Student: The target is a TRASH domain-containing protein from Planctomycetia, and the binder is a nanobody; numbering runs sequentially along each chain.
Target sequence: MRQALLALTIAFGVTLVANAADAPKLEGIKCPVSQKPVAADHHVDHKEGHVYFCCPNCPKAFKANTEKFAAKANQQLFATGQFKQVACPFSGQPVKEHAEGNNAPGFCCENCLGKYNKADEAAQLEMVFADKPFAKGFEAKEAE
Starting binder, the first parent sequence: EVQLVESGGGLVQAGGSLRLSCVASGITIRRKAMAWYRQPPGNERDWVATITRAGTVYADSVKGRFTVSRDNAKNTLYLQMNSLEPEDTATYYCWDIPNKIWGQGTLVTVSS
Structures and effects alike come from computation on the modelled interface, not from experiment. The first variant makes two swaps in CDR1, lysine 32 to asparagine and alanine 33 to asparagine. How does it do?

Tutor: It is computed to be strongly unfavorable, so the parent sequence stays. There, the binder's Lys32 forms a salt bridge with the target's Glu142, while Ala33 packs against Val86 and its backbone hydrogen-bonds to Glu139. The variant has no reliable modelled pose, so its new contacts can't be read. One inference is that asparagine, being uncharged, cannot replace the salt bridge.

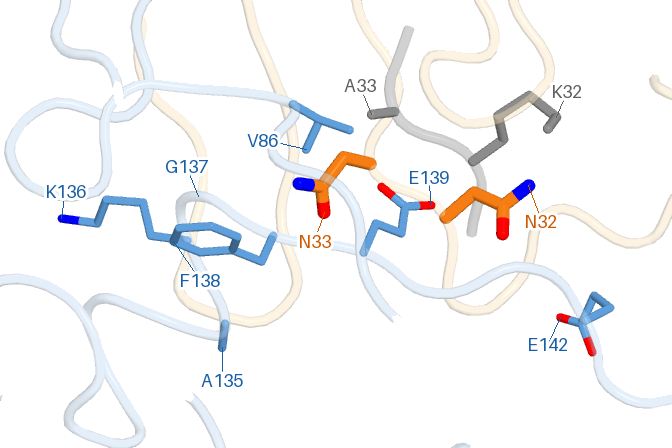
Lysine 32 to asparagine and alanine 33 to asparagine, old side chains gray and new ones orange, with target residues Val86, Glu139 and Glu142 among those in blue. Each close-up shows one of several predicted models, with close polar atoms joined by dashes; the description keeps to bonds found in a majority of the models.

Student: What about CDR2, with threonine 52 to serine and arginine 53 to serine?

Tutor: This variant underperforms in silico by a wide margin, and the parent sequence is kept. Thr52 only grazes the target's Val86 and Lys136, whereas Arg53 pairs with Glu48 in a salt bridge. Serine is too short and uncharged to do the same, but with no dependable pose and two swaps at once, the cause remains open.

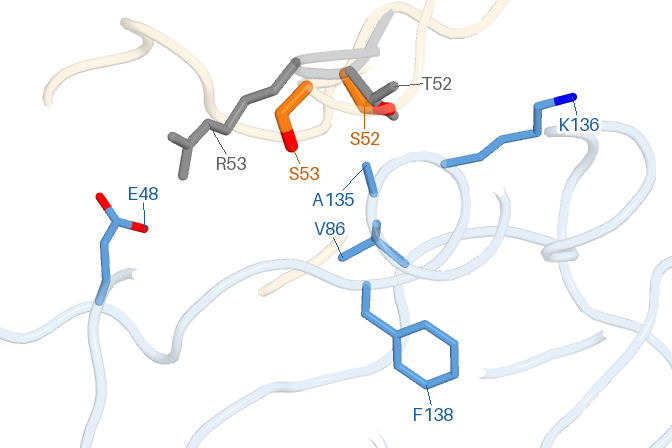
Threonine 52 to serine and arginine 53 to serine, laid onto the earlier design's pose, with target residues Glu48, Val86 and Lys136 among those drawn.

Student: And threonine 52 to tryptophan with valine 57 to leucine, also in CDR2?

Tutor: A much poorer predicted binder, so nothing carries forward. In the parent sequence, Thr52 sits lightly by Val86 and Lys136, and Val57 packs on the target's Gly92. The model finds no trustworthy placement for the variant. Both new side chains are larger, tryptophan especially, and crowding is a plausible inference.

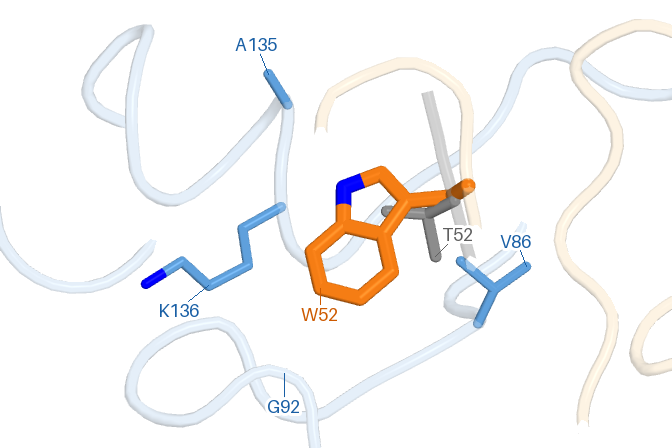
Threonine 52 to tryptophan, laid onto the earlier design's pose, with target residues Val86, Gly92, Ala135 and Lys136.

Student: In CDR3, how do isoleucine 97 to histidine and asparagine 99 to threonine fare?

Tutor: The pair is predicted to be highly deleterious, and the parent sequence stands. Ile97 packs on the target's Val86, while Asn99 has no lasting contact there. The variant's pose is too uncertain to interpret. Histidine is more polar than isoleucine, so it probably suits greasy Val86 less well.

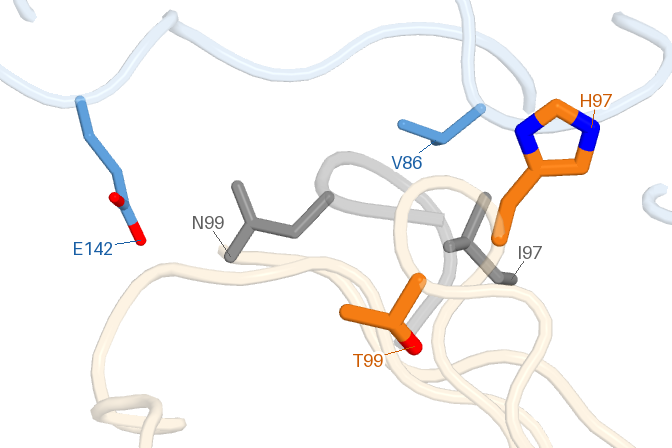
Isoleucine 97 to histidine and asparagine 99 to threonine, with target residues Val86 and Glu142.

Student: Next, arginine 53 to asparagine together with isoleucine 97 to valine?

Tutor: This one is computed to be favorable, and both swaps enter the parent sequence. Asn53 gives up the salt bridge with the target's Glu48 and holds no steady contact. Val97 still packs on Val86, and neighboring Pro98 now joins it. The Glu48 salt bridge therefore seems dispensable in this pairing, though the model doesn't show which swap brings the gain.

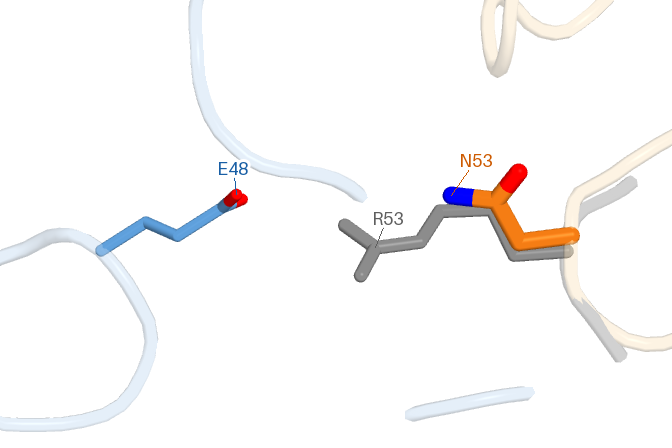
Arginine 53 to asparagine, with target residue Glu48.

Student: From that parent sequence, what does proline 98 to glutamine do in CDR3?

Tutor: It outperforms the parent sequence in silico and replaces it. Pro98 only packs on the target's Val86. Gln98 instead lies against Lys84 and Lys141, and its side chain hydrogen-bonds to Glu139 and to the backbone of Ala140 and Glu142. Asn99 also gains a hydrogen bond to Glu142, although Asp96 now sits near that same negative charge. As this is a single swap, the gain belongs to it, probably because glutamine's side chain is polar and proline's is not.

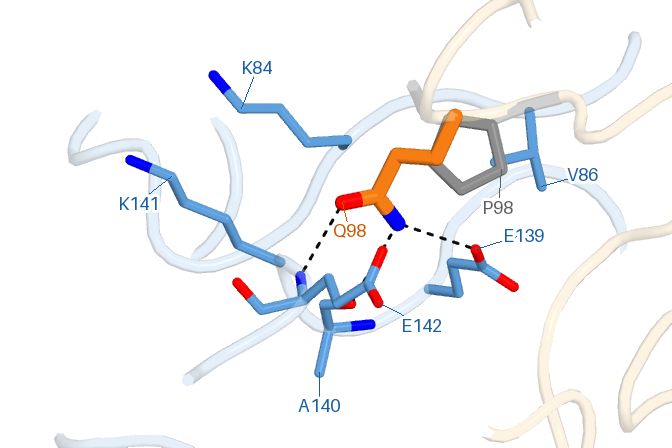
Proline 98 to glutamine, with target residues Lys84, Glu139, Ala140, Lys141 and Glu142 among those drawn.

Student: Back in CDR2, what of threonine 50 to aspartate and alanine 54 to isoleucine?

Tutor: Predicted to be severely deleterious; the parent sequence holds. Thr50 skims the target's Gly92, and Ala54 packs on Lys136. No credible pose emerges for the variant. Isoleucine's extra bulk may not fit where alanine does, but the aspartate could equally be at fault.

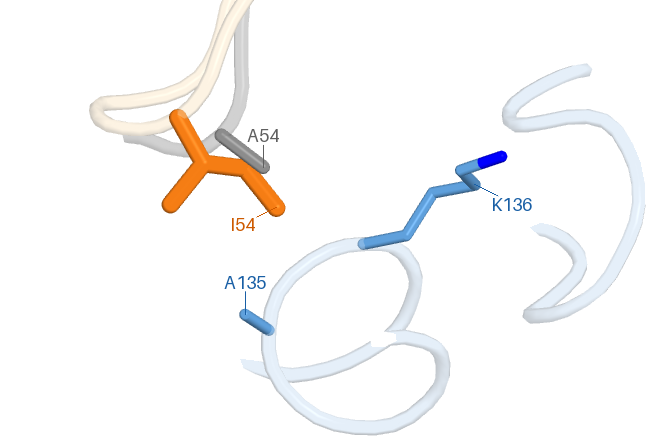
Alanine 54 to isoleucine, laid onto the earlier design's pose, with target residues Ala135 and Lys136.

Student: Then threonine 52 to tyrosine with glutamine 98 to lysine?

Tutor: By a large margin, this is a poorer predicted binder, and it is dropped. Thr52 makes only glancing contact, but Gln98 packs on the target's Lys84 and Lys141 and makes several hydrogen bonds. The new arrangement can't be modelled with confidence. A likely problem is that Lys98 brings positive charge towards two target lysines.

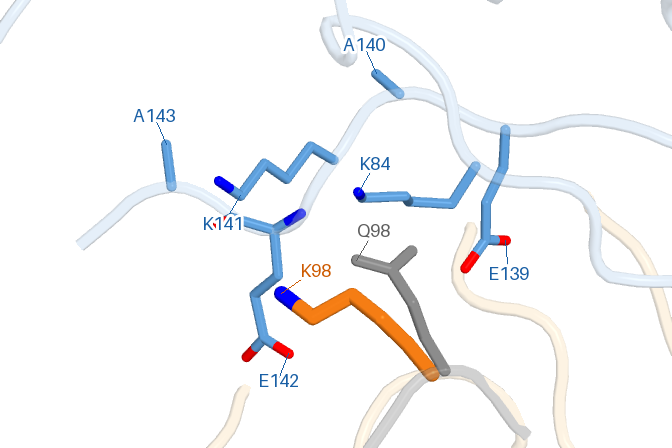
Glutamine 98 to lysine, laid onto the earlier design's pose, with target residues Lys84, Glu139 and Lys141 among those drawn.

Student: What happens in CDR1 with isoleucine 27 to valine and alanine 33 to tyrosine?

Tutor: The variant is computed to be heavily unfavorable, so the parent sequence remains. Ile27 packs on the target's Glu142, which Val27 just brushes. Tyr33 keeps alanine's contacts with Val86 and Glu139 and adds packing on Lys136, plus side-chain hydrogen bonds to the backbone of Ala135 and Lys136. Those added contacts don't explain so large a loss.

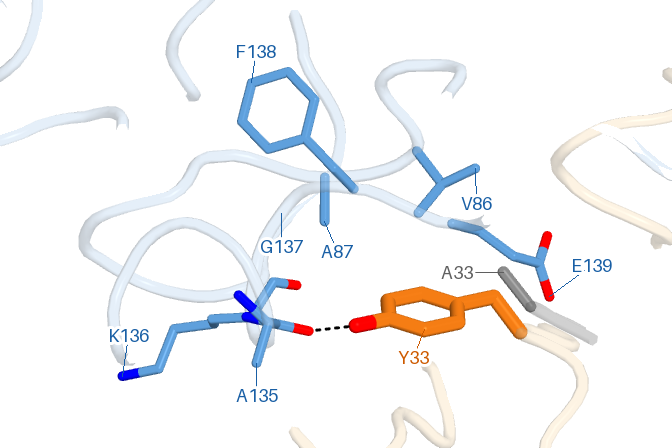
Alanine 33 to tyrosine, with target residues Val86, Ala135, Lys136 and Glu139 among those drawn.

Student: And isoleucine 27 to serine with alanine 33 to valine?

Tutor: It trails far behind the parent sequence in silico and is not kept. Ser27 trades packing on the target's Glu142 for a hydrogen bond to it, and Val33 keeps alanine's contacts with Val86 and Glu139. Elsewhere, Lys32 gains a salt bridge with Glu139, and Thr52 packs on Lys136. Again, the contacts give no reason for the result.

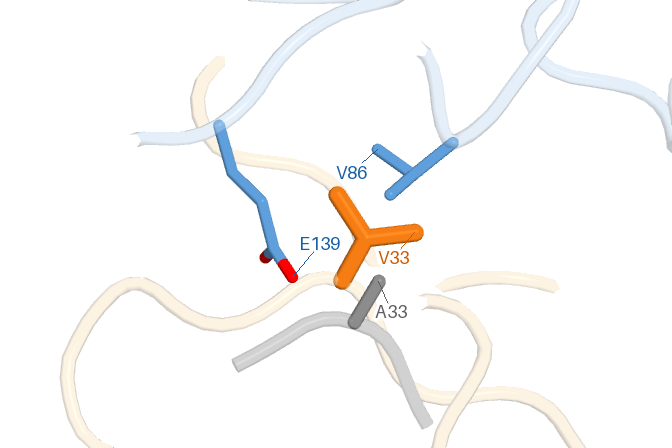
Alanine 33 to valine, with target residues Val86 and Glu139.

Student: How about a single swap, glutamine 98 to asparagine?

Tutor: It is predicted to be strongly deleterious, leaving the parent sequence in place. Asn98 retains the hydrogen bond to the target's Glu139 but loses the packing on Lys84 and Lys141 and the hydrogen bonds to the backbone of Ala140 and Glu142. Asparagine is similarly polar but shorter, so reach is the likely difference.

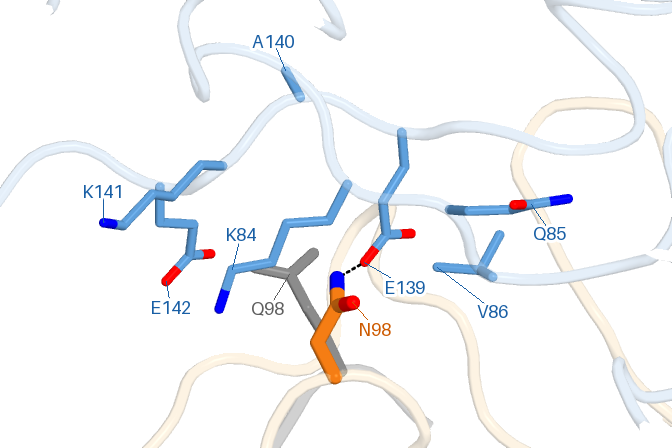
Glutamine 98 to asparagine, with target residues Lys84, Glu139, Ala140, Lys141 and Glu142 among those drawn.

Student: What does alanine 54 to glutamine do on its own?

Tutor: A poorer predicted binder, though not drastically so; the parent sequence stays. Gln54 packs on the target's Ala135 rather than Lys136. Meanwhile, Gln98 picks up packing on Val86 and loses its hydrogen bond to Glu139. These mixed changes don't clearly account for the drop.

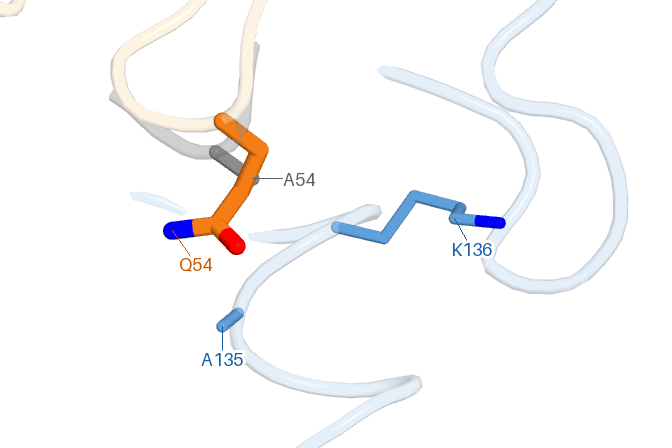
Alanine 54 to glutamine, with target residues Ala135 and Lys136.

Student: And alanine 33 to arginine with glutamine 98 to leucine?

Tutor: Computed to be very unfavorable, and set aside. The parent sequence has small Ala33 against the target's Val86 and Gln98 hydrogen-bonded around Glu139. The variant yields no pose worth reading. Leucine's side chain cannot form hydrogen bonds, a probable handicap, but large, charged Arg33 may contribute too.

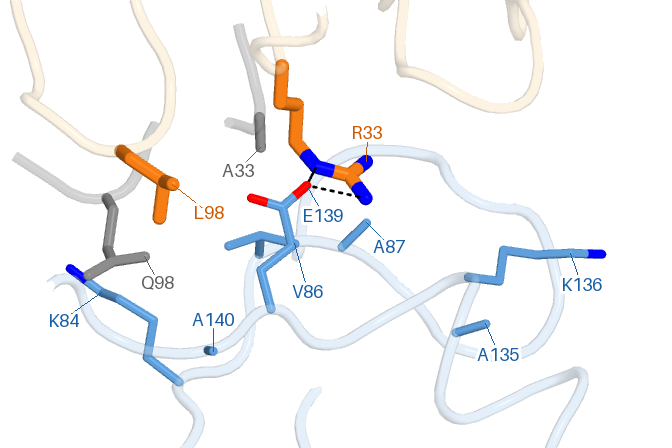
Alanine 33 to arginine and glutamine 98 to leucine, with target residues Lys84, Val86, Glu139 and Ala140 among those drawn.

Student: Staying in CDR3, what about valine 97 to isoleucine and asparagine 99 to arginine?

Tutor: The pair is predicted to be beneficial, and both swaps join the parent sequence. Ile97 packs on the target's Val86, as valine did. Arg99 turns a hydrogen bond with Glu142 into a salt bridge, packs on it, and its side chain hydrogen-bonds to the backbone of Ala143. Asn53 now packs on Glu139 and makes a backbone hydrogen bond to it, while Gln98 gains Val86 but loses its bond to Glu139. Opposite charge at Glu142 is a likely help, though the swaps aren't separated.

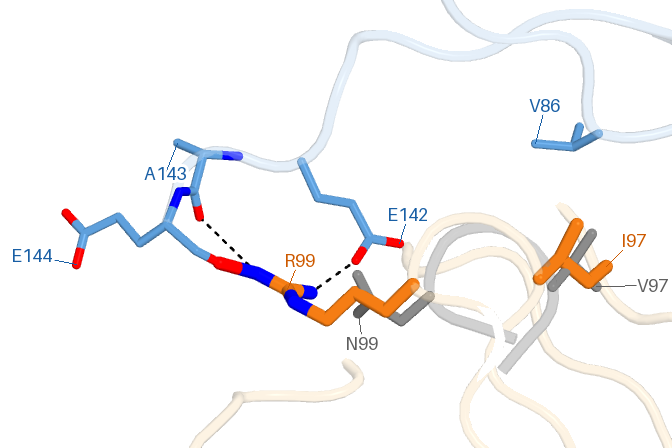
Valine 97 to isoleucine and asparagine 99 to arginine, with target residues Val86, Glu142, Ala143 and Glu144.

Student: With those in place, what do alanine 33 to glycine and threonine 50 to arginine do?

Tutor: They make a far poorer predicted binder, and the parent sequence stays. Gly33 loses the packing on the target's Val86, though its backbone hydrogen-bonds to Glu139. Arg50 packs on Gly92 and its side chain hydrogen-bonds to that residue's backbone, where Thr50 barely reached. Asn53 stops packing on Glu139. Glycine's missing side chain may matter, but the pair leaves this unsettled.

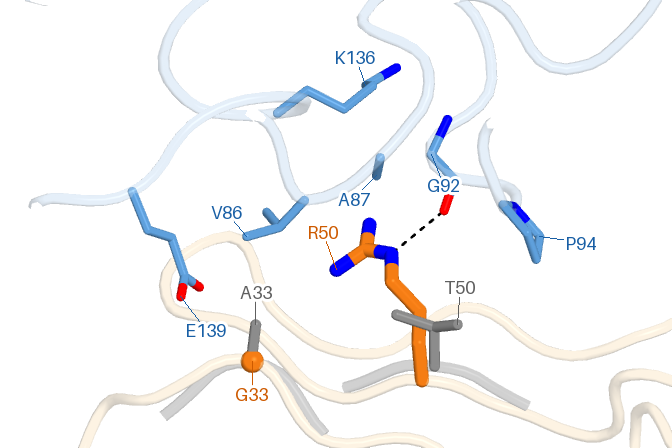
Alanine 33 to glycine and threonine 50 to arginine, with target residues Val86, Gly92, Pro94 and Glu139 among those drawn.

Student: Glutamine 98 to threonine, alone?

Tutor: That swap underperforms badly in silico and is rejected. Gln98 packs on the target's Lys84, Val86 and Glu142 and hydrogen-bonds to the backbone of Ala140 and Glu142; Thr98 merely grazes Lys84 and Val86. Lys32 also loses its packing on Glu142, and Arg99 its hydrogen bond to the Ala143 backbone. Threonine is probably too short for the job.

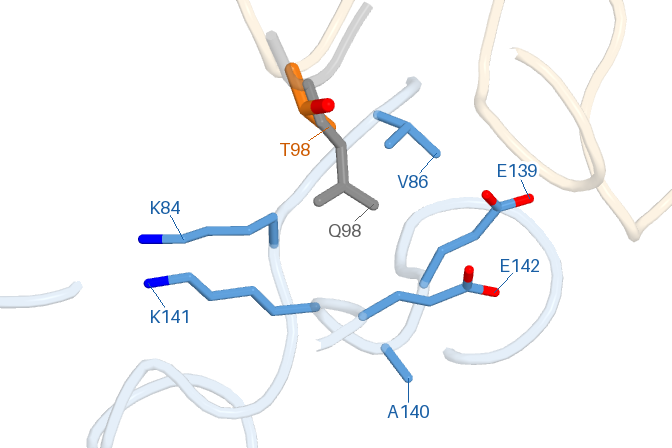
Glutamine 98 to threonine, with target residues Lys84, Val86, Ala140 and Glu142 among those drawn.

Student: And alanine 54 to glycine, also alone?

Tutor: Predicted to be deleterious by a wide margin, so alanine stays. Gly54 makes a backbone-to-backbone hydrogen bond with the target's Ala135, and Lys32 gains a salt bridge with Glu142. Against that, Asn53 loses its contacts with Glu139, and Gln98 its packing on Val86. With gains and losses so mixed, the size of the drop is unexplained.

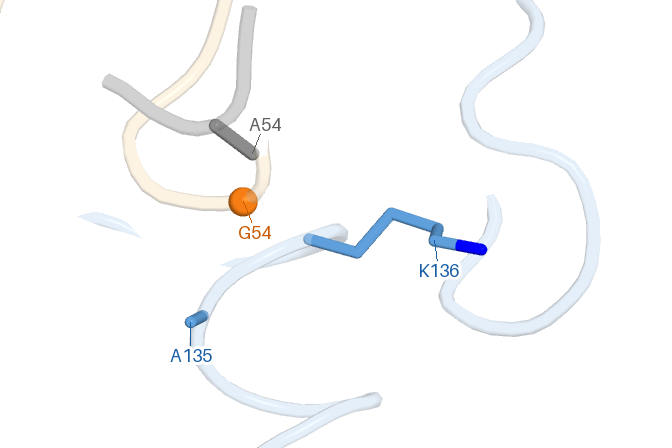
Alanine 54 to glycine, with target residues Ala135 and Lys136.

Student: What about two tyrosines, alanine 33 to tyrosine and asparagine 53 to tyrosine?

Tutor: The variant is computed to be markedly unfavorable, and the parent sequence is unchanged. Tyr33 packs on the target's Val86, Phe138 and Glu139 and gains hydrogen bonds, and Lys32 forms salt bridges with Glu139 and Glu142. Tyr53, however, has no steady contact, so asparagine's hold on Glu139 is gone. Two bulky rings may strain the fit, but the contacts alone don't show it.

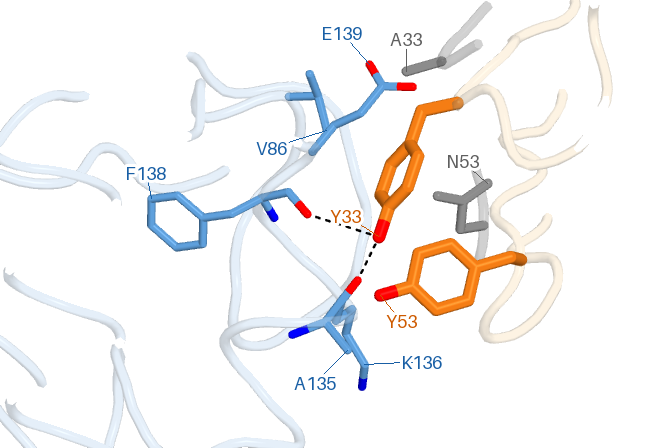
Alanine 33 to tyrosine and asparagine 53 to tyrosine, with target residues Val86, Ala135, Phe138 and Glu139 among those drawn.

Student: Which design is best overall, and how does it differ from the start?

Tutor: The best is the current parent sequence, predicted to be a far better binder than the starting one. It differs by asparagine 53, glutamine 98 and arginine 99; position 97 is isoleucine again.
Final binder: EVQLVESGGGLVQAGGSLRLSCVASGITIRRKAMAWYRQPPGNERDWVATITNAGTVYADSVKGRFTVSRDNAKNTLYLQMNSLEPEDTATYYCWDIQRKIWGQGTLVTVSS

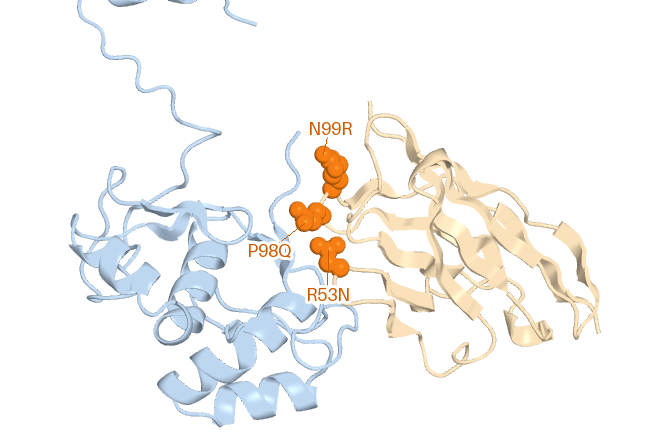
The whole final complex, target pale blue and binder pale orange, with the side chains that differ from the start as orange spheres.

Student: So what does this target want from a binder?

Tutor: The predictions favor a CDR3 that meets both the greasy and the charged parts of the site. Position 97 wants a greasy side chain on the target's Val86; isoleucine and valine both serve. Position 98 is the clearest lesson: a long, uncharged, polar glutamine improves on proline, while asparagine and threonine, each tested alone, fall far short. Lysine and leucine also fail there, but in paired swaps. At position 99, arginine suits the negative Glu142, though its gain came alongside a swap at 97.

In CDR1, Lys32 also lies by Glu142 and is best kept. Ala33 looks worth keeping as well: asparagine, tyrosine, valine, arginine and glycine all do much worse, though always with a second swap. In CDR2, asparagine 53 belongs to the best design, and Ala54 is favored over glycine and glutamine, each tested alone. Changes at Thr50 and Thr52 fail only in pairs, so their own share is unknown. Trp47, on Gln93 and Pro94, and Val57, on Gly92, complete the interface; Trp47 was never varied.

What to avoid is extra positive charge at 98 near Lys84 and Lys141, shorter side chains there, and bulk at 33 or 54. Asp96, close to Glu142, is a possible weak spot that remains untested. Nor should contacts simply be tallied: tyrosine 33 gains several, yet both variants carrying it are predicted to be much worse.